# Mutational study of a nanobody modelled against a cyanobacterial toxin

The target was a toxin from Cyanobacteriota, or possibly one domain of it. The site lay mostly on helices, where hydrophobic and charged side chains intermingle, and extended onto strand and loop residues.

Target sequence: MNHFRISKLAEKDLEDIWIYLGQQNEILADQKIAQIFDKFPMLAQFPNMGTKRDELQTGIRSFPVKPYIIFYIQDSASLEIVRIFHQSRDIESQFLNDDM

Starting nanobody (126 residues): QVQLVESGGGLVQAGGSLRLSCAASGNLRNIAVLGWYRQTPGSQRELVATISAVNGRFAGNTNYVDSVKGRFTISGDNAKNTVYLQMSSLKPEDTAVYYCNLLKYRRPSFEVDEYWGQGTQVTVSS

Predicted complex (target, then binder):
């Protein structure tokens, strides 16, 4: 039974993070990945921990694991990790059209 | 191909202590986090505590839900591939079946596999 799931785009985001950090040191990359994964069970249990970001997409919330930000939504059955972006990214452009 | 076996449950008086164990076996590569959950009849499983793994070792961050902070401690014994939940100052509301949960990821895709133990009963009498 999954109490959360990770979208395909978020899986690719994690891969990109690992590759970027792992160029420097695999242990440091593992540490950051662990910090990010560590938040998923807590967010699934307490989805209101993150900040509402309805201006980006209806129902989306964000939670920081510096320098990255976890973006997620709660549906009726589980929590979905939607994206994980570096804080320096143009976040608004990644969530272009909420009126669709 | 991961098996999780919980042990250490039992009957204890309020104010008492228990130590739960979660022994992991099988393919233990790329473990992300191990969690303890608990469930009372008629309710969903709820998170209790987590410990993260870094480079295959349970030595990372720990997190606790507010209701157990200061009373429960999660820790790992990497030589035994075992994670413990030390429970102290137990209250009747801690009565539940306690489940061990393990998340691991695949490389390079980061798809997640989730595993659960069969649970161990903890009963706290007043």
């Amino acid at each position: 039974m999954n109490h959360f799931r990770i979208s395909k785009l978020a899986e690719k985001d994690l891969e990109d993070i690992w590759i970027y950090l792992g160029q420097q040191n695999e242990i440091l990359a593992d540490q950051k990945i662990a910090q990010i994964f560590d938040k998923f069970p807590m967010l699934a249990q307490f989805p209101n921990m993150g900040t509402k970001r309805d201006e980006l997409q209806t129902g989306i919330r964000s939670f920081p694991v510096k320098p990255y930000i976890i973006f997620y939504i709660q549906d009726s059955a589980s929590l979905e990790i939607v994206r994980i972006f570096h804080q320096s990214r143009d976040i608004e452009s990644q969530f272009l059209n909420d009126d669709m | 191909q991961v098996q999780l076996v919980e042990s250490g449950g039992g009957l204890v008086q309020a104010g008492g202590s228990l130590r739960l164990s979660c022994a992991a076996s099988g393919n233990l590569r790329n473990i992300a986090v191990l969690g303890w959950y608990r469930q009372t009849p008629g309710s969903q499983r709820e998170l209790v505590a987590t410990i993260s793994a870094v480079n295959g070792r349970f030595a990372g961050n720990t997190n606790y839900v507010d209701s157990v902070k200061g009373r429960f401690t999660i820790s790992g014994d990497n030589a035994k591939n075992t994670v413990y939940l030390q429970m102290s100052s137990l209250k009747p509301e801690d009565t539940a079946v306690y489940y061990c949960n393990l998340l691991k990821y695949r490389r390079p895709s980061f798809e997640v596999d989730e595993y659960w133990g069969q649970g161990t009963q903890v009963t706290v009498s007043s």

All structures and binding outcomes described here were computed, and none was measured in an assay. Residues were numbered sequentially along each chain, not by an antibody scheme. Each trial mutated the nanobody's parent sequence, meaning the best design up to that point, and was compared with it.

## 1. R107→H

R107, in the binder's CDR3, rested against the target's W18. Following R107→H, the binder was predicted to bind about as tightly as the parent sequence, which was retained. Histidine still touched W18, so its ring appeared to be an adequate substitute for arginine at this aromatic surface.

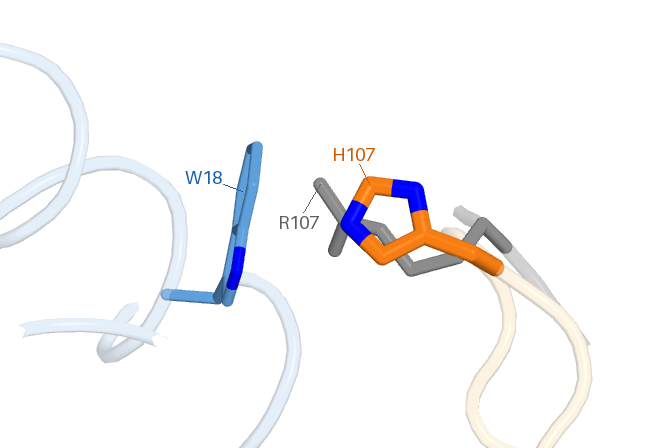
R107→H near W18, with the old side chain in gray, the new one in orange and the target's residue in blue. Each close-up shows one of several predicted models, with close polar atoms joined by dashes; some don't hold up in repeat predictions, and the text doesn't count them.

## 2. R107→Y

Tyrosine next replaced the same arginine beside the target's W18. In simulations of the complex, the R107→Y variant was predicted to bind less favorably than the parent sequence and was discarded. Contact with W18 persisted, so the contacts did not explain the decline, although a large, uncharged ring may have fitted less well.

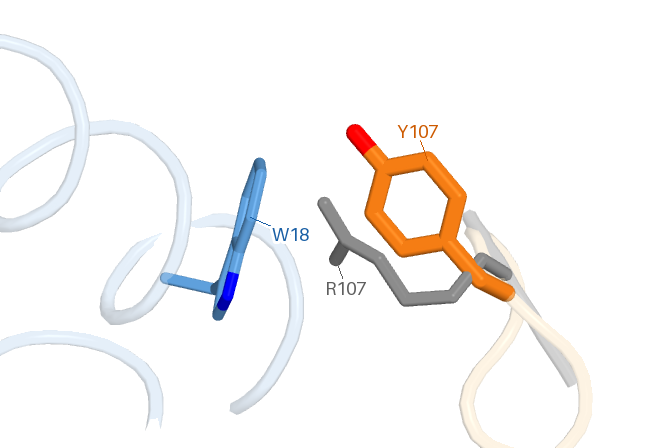
R107→Y with the target's W18.

## 3. V54→R/N101→Q

V54, in CDR2, lay against the target's D30 and Q31, whereas N101, in CDR3, had no stable contact. Together, the mutations decreased predicted affinity and were not kept. R54 touched only Q31, and Q101 remained unengaged. A new hydrogen bond from binder N55 to Q31 and a contact between binder P108 and E15 evidently did not compensate. Neither mutation could be blamed individually.

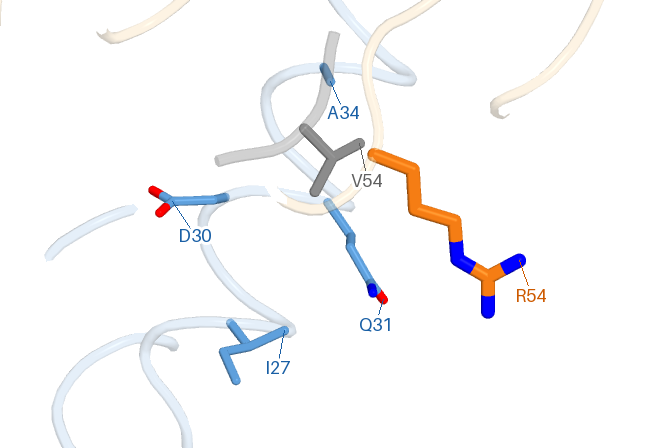
V54→R with the target's I27, D30, Q31 and A34.

## 4. R107→K

This trial placed lysine at R107, the binder residue lying on the target's W18. The mutation helped predicted binding, and the variant became the parent sequence. K107 preserved the W18 contact and added a salt bridge to the target's D30, while binder P108 met E15. Since arginine is also positive, the advantage probably lay in how lysine's slender chain positioned its charge.

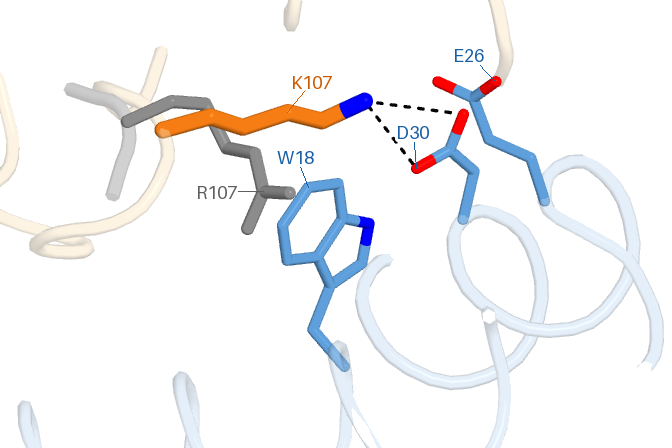
R107→K with the target's W18, E26 and D30.

## 5. F110→V

F110, in CDR3, sat among the target's L14, E15, W18, I33 and F37. Following F110→V, the binder was expected to bind far less tightly, and the mutation was rejected. Valine no longer reached W18 or I33, suggesting that it was too small for this hydrophobic patch. Binder Y105 gained a hydrogen bond to D30, but P108 lost E15, and binder E111 lost its salt bridge to the target's K8.

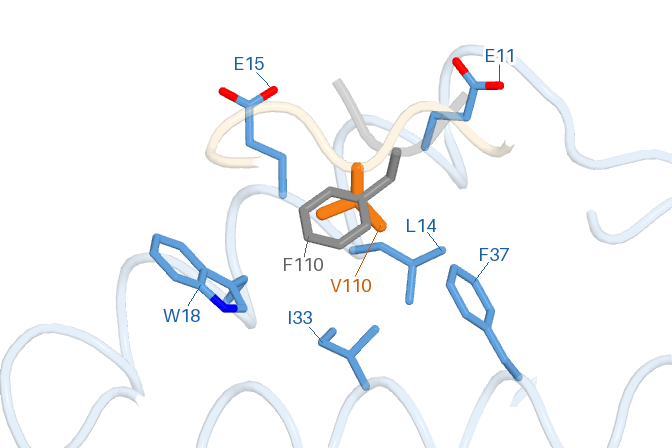
F110→V with the target's E11, L14, E15, W18, I33 and F37.

## 6. Y105→P

Y105, also in CDR3, contacted the target's I33 and F37. In simulations, the Y105→P variant was computed to bind more favorably, and it became the parent sequence. Proline touched only F37, but binder I31 now settled against D30, I33 and A34. Binder A32 and S52 lost their contacts with F37 and D38, respectively. Removing the bulky ring plausibly made room for CDR1 to approach the helix.

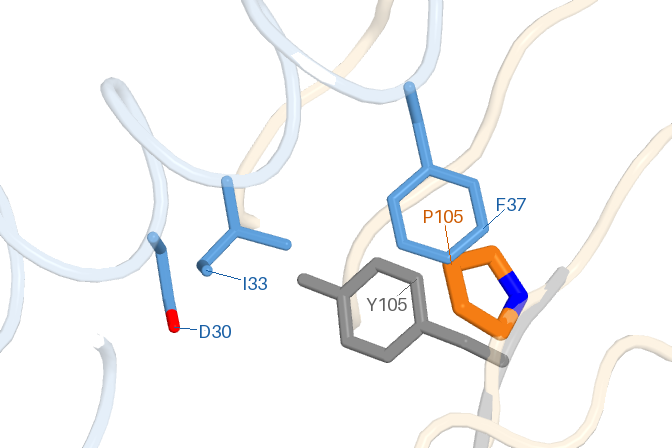
Y105→P with the target's D30, I33 and F37.

## 7. I31→F/P108→K

Binder I31 lay against the target's D30, I33 and A34, and P108 against E15 and W18. The paired mutations sharply decreased predicted affinity and were dropped. F31 exchanged D30 for F37, K108 only grazed E15, and the K107–D30 salt bridge disappeared. Either added bulk in CDR1 or the loss of proline's rigidity could have displaced the lysine at 107.

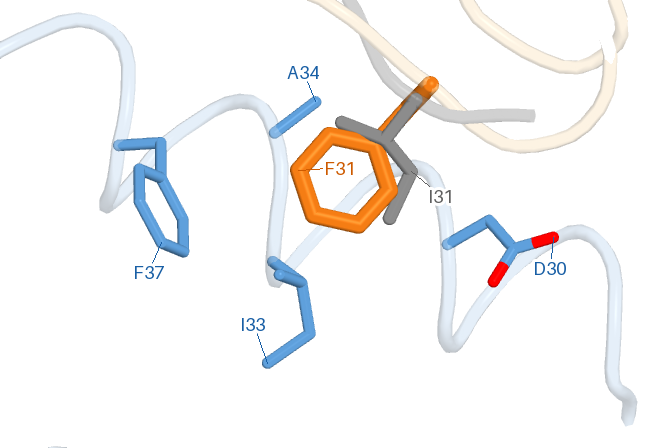
I31→F with the target's D30, I33, A34 and F37.

## 8. I31→K

Here I31 was mutated alone, at its seat on the target's D30, I33 and A34. Lysine hurt predicted binding severely, so the parent sequence stood. K31 formed a salt bridge with D30 but gave up I33 and A34, and binder V54 lost D30. The ion pair apparently could not repay the loss of hydrophobic contact.

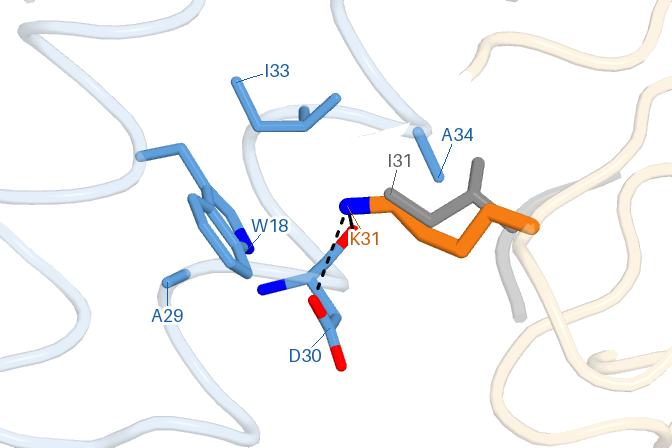
I31→K with the target's W18, A29, D30, I33 and A34.

## 9. F110→Y

In this parent sequence, F110 touched the target's L14, E15, W18 and I33. Following F110→Y, binding was predicted to be about as tight as before, and phenylalanine was retained. Tyrosine kept these contacts and added F37, while binder P108 lost W18. The shared aromatic ring probably did most of the work, with no net benefit from the hydroxyl.

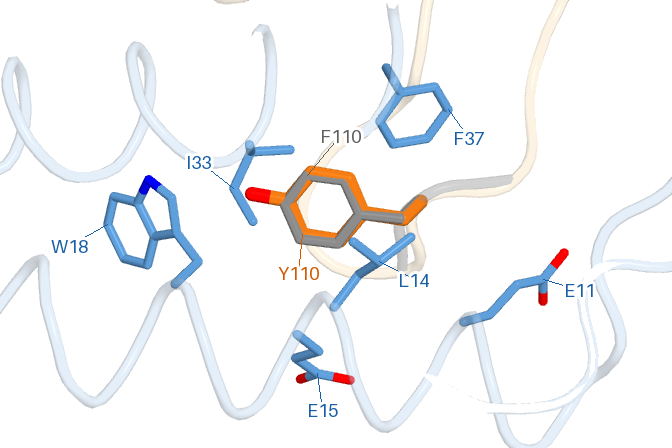
F110→Y with the target's E11, L14, E15, W18, I33 and F37.

## 10. S109→Y

S109, in CDR3, only brushed the target's E11. In simulations, the S109→Y variant was predicted to bind much less favorably and was set aside. Tyrosine lay against E15, which binder P108 no longer touched. Binder E111 lost both its salt bridge to K8 and its proximity to the like-charged E11. The large ring may have pushed this stretch of loop out of position.

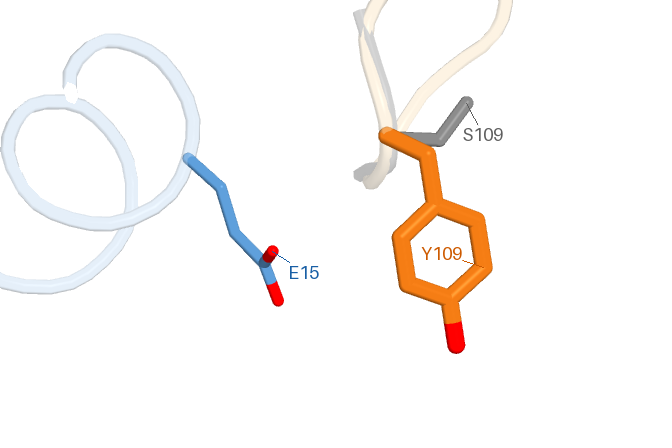
S109→Y with the target's E15.

## 11. N30→G/F110→W

N30, in CDR1, had no lasting contact, while F110 met the target's L14, E15, W18 and I33. Together, the mutations increased predicted affinity, and both entered the parent sequence. W110 kept those partners and added E11, G30 lightly touched the target's D30, and binder P108 lost W18. The larger indole may have filled the patch better, or glycine may have relaxed CDR1; their contributions were not separated.

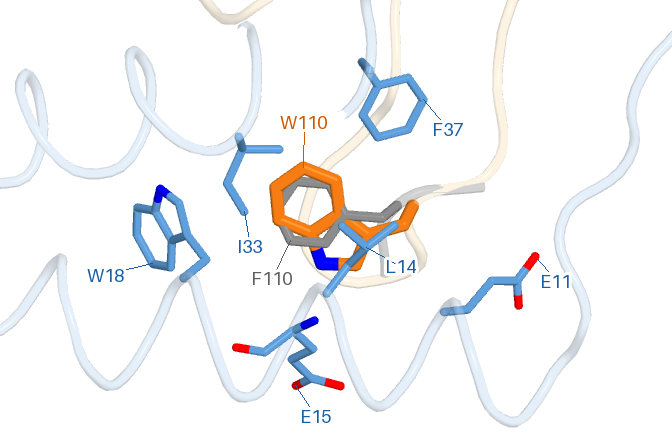
F110→W with the target's E11, L14, E15, W18, I33 and F37.

## 12. P105→Y/W110→Y

P105 touched the target's F37, and W110 spanned E11, L14, E15, W18 and I33. Placing tyrosine at both positions greatly hurt predicted binding, and neither mutation was kept. Y105 met I6 and F37, while Y110 touched L14, I33 and F37 but lacked E11, E15 and W18.

Elsewhere, binder I31 gained F37 and T50 gained a hydrogen bond to D38, but V54 lost Q31, V112 lost F37, and Q44 lost its hydrogen bond to the backbone of the target's M1. Because Y110 had been tolerated alongside P105, crowding between the tyrosines was a possible, unproven cause.

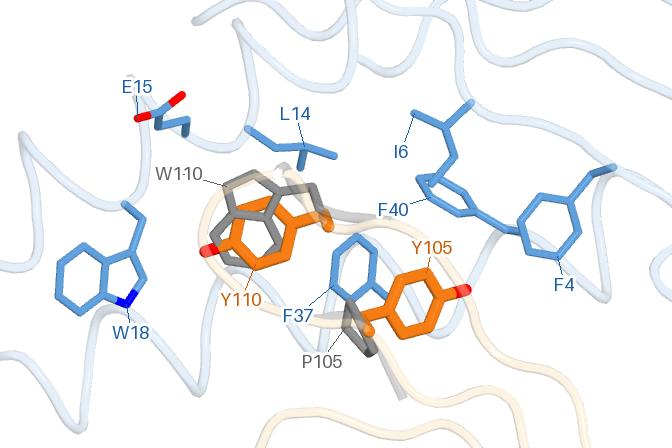
P105→Y/W110→Y with the target's F4, I6, L14, E15, W18, F37 and F40.

## 13. I31→T/P108→A

I31 contacted the target's D30, I33 and A34, and P108 contacted E15. Following I31→T/P108→A, the binder was expected to bind less tightly, and the parent sequence was kept. T31 retained only I33 and A34, and A108 scarcely reached E15. As in trial 7, which altered the same positions, the K107–D30 salt bridge vanished, suggesting that one or both original residues supported it.

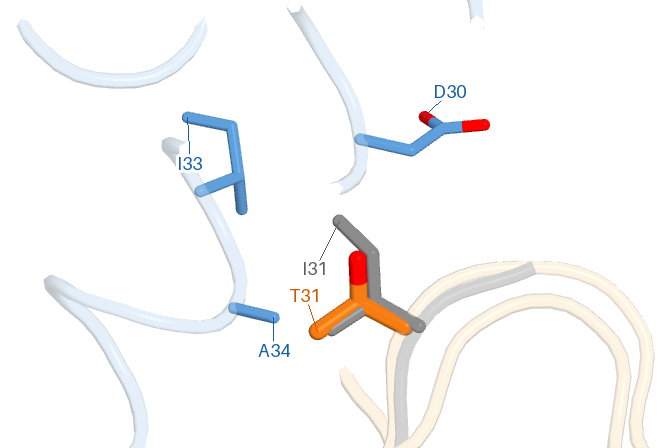
I31→T with the target's D30, I33 and A34.

## 14. P105→L

Binder P105 rested on the target's F37. In the modelled complex, the P105→L variant was predicted to bind about as favorably as the parent sequence and was not adopted. Leucine maintained the F37 contact, although W110 lost I33 and the Q44–M1 hydrogen bond disappeared. This suggested that the position suited a modest aliphatic side chain and did not strictly require proline's rigidity.

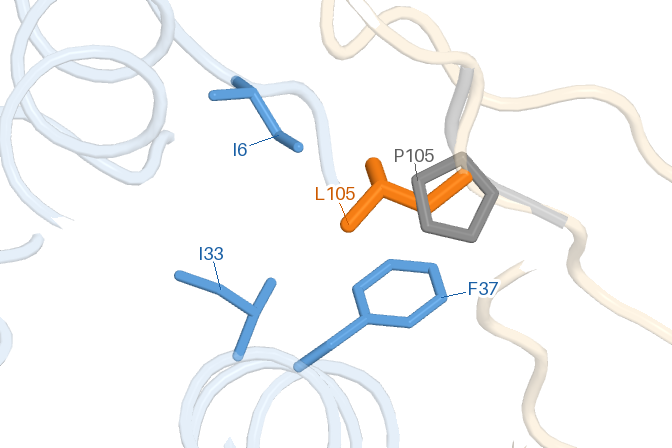
P105→L with the target's I6, I33 and F37.

## 15. I31→N/V54→R

Binder I31 covered the target's D30, I33 and A34, and V54 adjoined D30 and Q31. The combined change markedly decreased predicted affinity and was discarded. N31 barely reached isoleucine's former partners, while R54 formed a salt bridge with D30 but left Q31. Binder S52 gained a hydrogen bond to D38, whereas N63 lost its bond to the D38 backbone, Q44 lost M1, and W110 lost W18. Polar replacements seemingly loosened the interface, though neither was isolated.

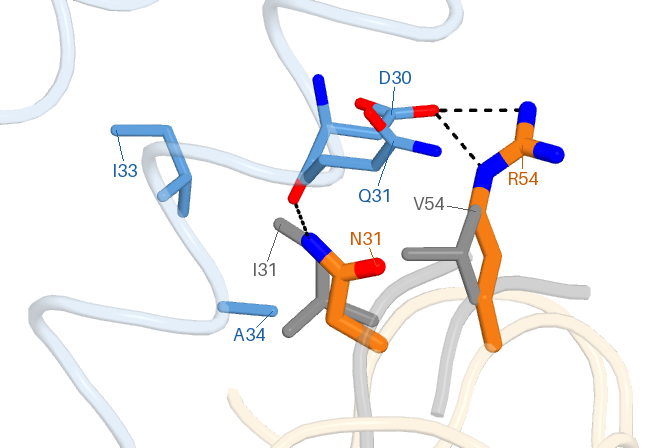
I31→N/V54→R with the target's D30, Q31, I33 and A34.

## 16. W110→I

This trial concerned W110, which lay across the target's E11, L14, E15, W18 and I33. Isoleucine hurt predicted binding badly and was rejected. It reached only L14, and the Q44–M1 hydrogen bond was lost. Taken with the valine result, this implied that hydrophobicity was insufficient without the breadth of an aromatic ring.

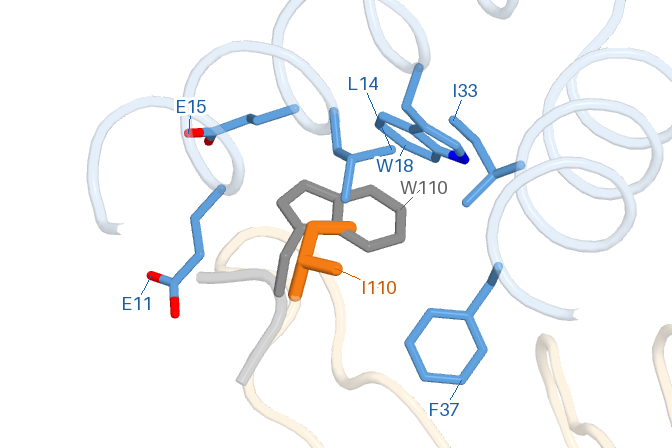
W110→I with the target's E11, L14, E15, W18, I33 and F37.

## 17. V54→L/E111→Y

V54 touched the target's D30 and Q31, while binder E111 only skimmed E11. Following both mutations, the binder was predicted to bind about as tightly as the parent sequence, which remained in place. L54 preserved valine's contacts, and Y111 found no stable partner. Both changes were probably tolerated, although opposing effects could have cancelled.

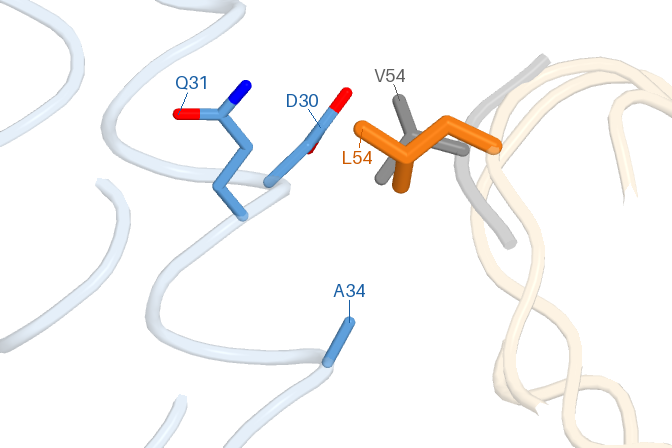
V54→L with the target's D30, Q31 and A34.

## 18. I31→Y

Tyrosine replaced I31 at its contact with the target's D30, I33 and A34. In simulations, the variant was computed to bind far less favorably and was not kept. Y31 touched A34 and F37 and hydrogen-bonded to D38 and the A34 backbone, but left D30 and I33. Binder V54 lost D30 and Q31, and N63 lost its bond to the D38 backbone. The ring probably disrupted more than its hydrogen bonds restored.

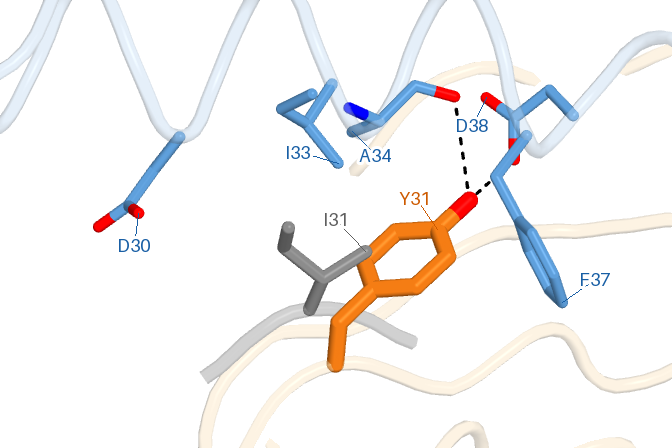
I31→Y with the target's D30, I33, A34, F37 and D38.

## The resulting design and the target's preferences

The best design arose in trial 11 and carried N30→G/Y105→P/R107→K/F110→W. It was predicted to bind far better than the starting nanobody, with a confidently modelled interface.

Final sequence: QVQLVESGGGLVQAGGSLRLSCAASGNLRGIAVLGWYRQTPGSQRELVATISAVNGRFAGNTNYVDSVKGRFTISGDNAKNTVYLQMSSLKPEDTAVYYCNLLKPRKPSWEVDEYWGQGTQVTVSS

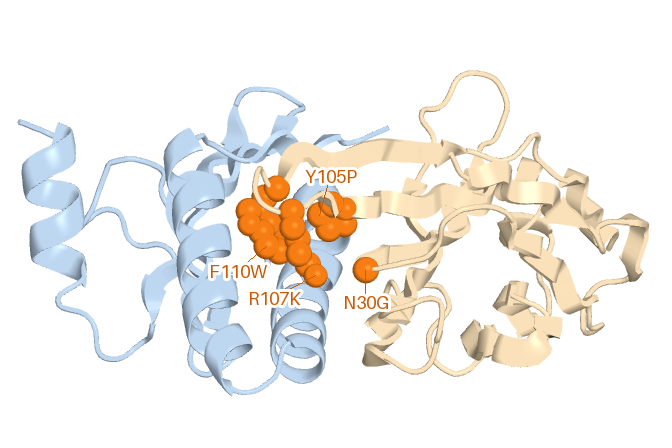
The final complex, with the target in pale blue, the binder in pale orange and side chains that differ from the start as orange spheres.

In the model, framework residues that were never mutated supplied much of the contact surface. Binder Y37, Q44, R45 and W116 met the target's M1; L47 lay against P41, M42 and Q45; N63 hydrogen-bonded to D38 and K39; and V65 touched F46.

Within the loops, the predictions favored a broad aromatic at binder position 110 to cover the target's L14, E15, W18 and I33, with tryptophan best when accompanied by G30. They favored lysine at 107, lying on W18 and pairing with D30, and proline or leucine at 105 against F37. Isoleucine at 31 suited the surface of D30, I33 and A34, and every variant that replaced it fared worse. Valine, or probably leucine, suited position 54, and proline at 108 was best left in place, although neither position was varied alone.

The predictions argued against small aliphatic residues at 110, tyrosine at 105, 107 or 109, and aromatic or polar replacements at 31. They also disfavored new salt bridges or hydrogen bonds gained at the expense of close hydrophobic packing.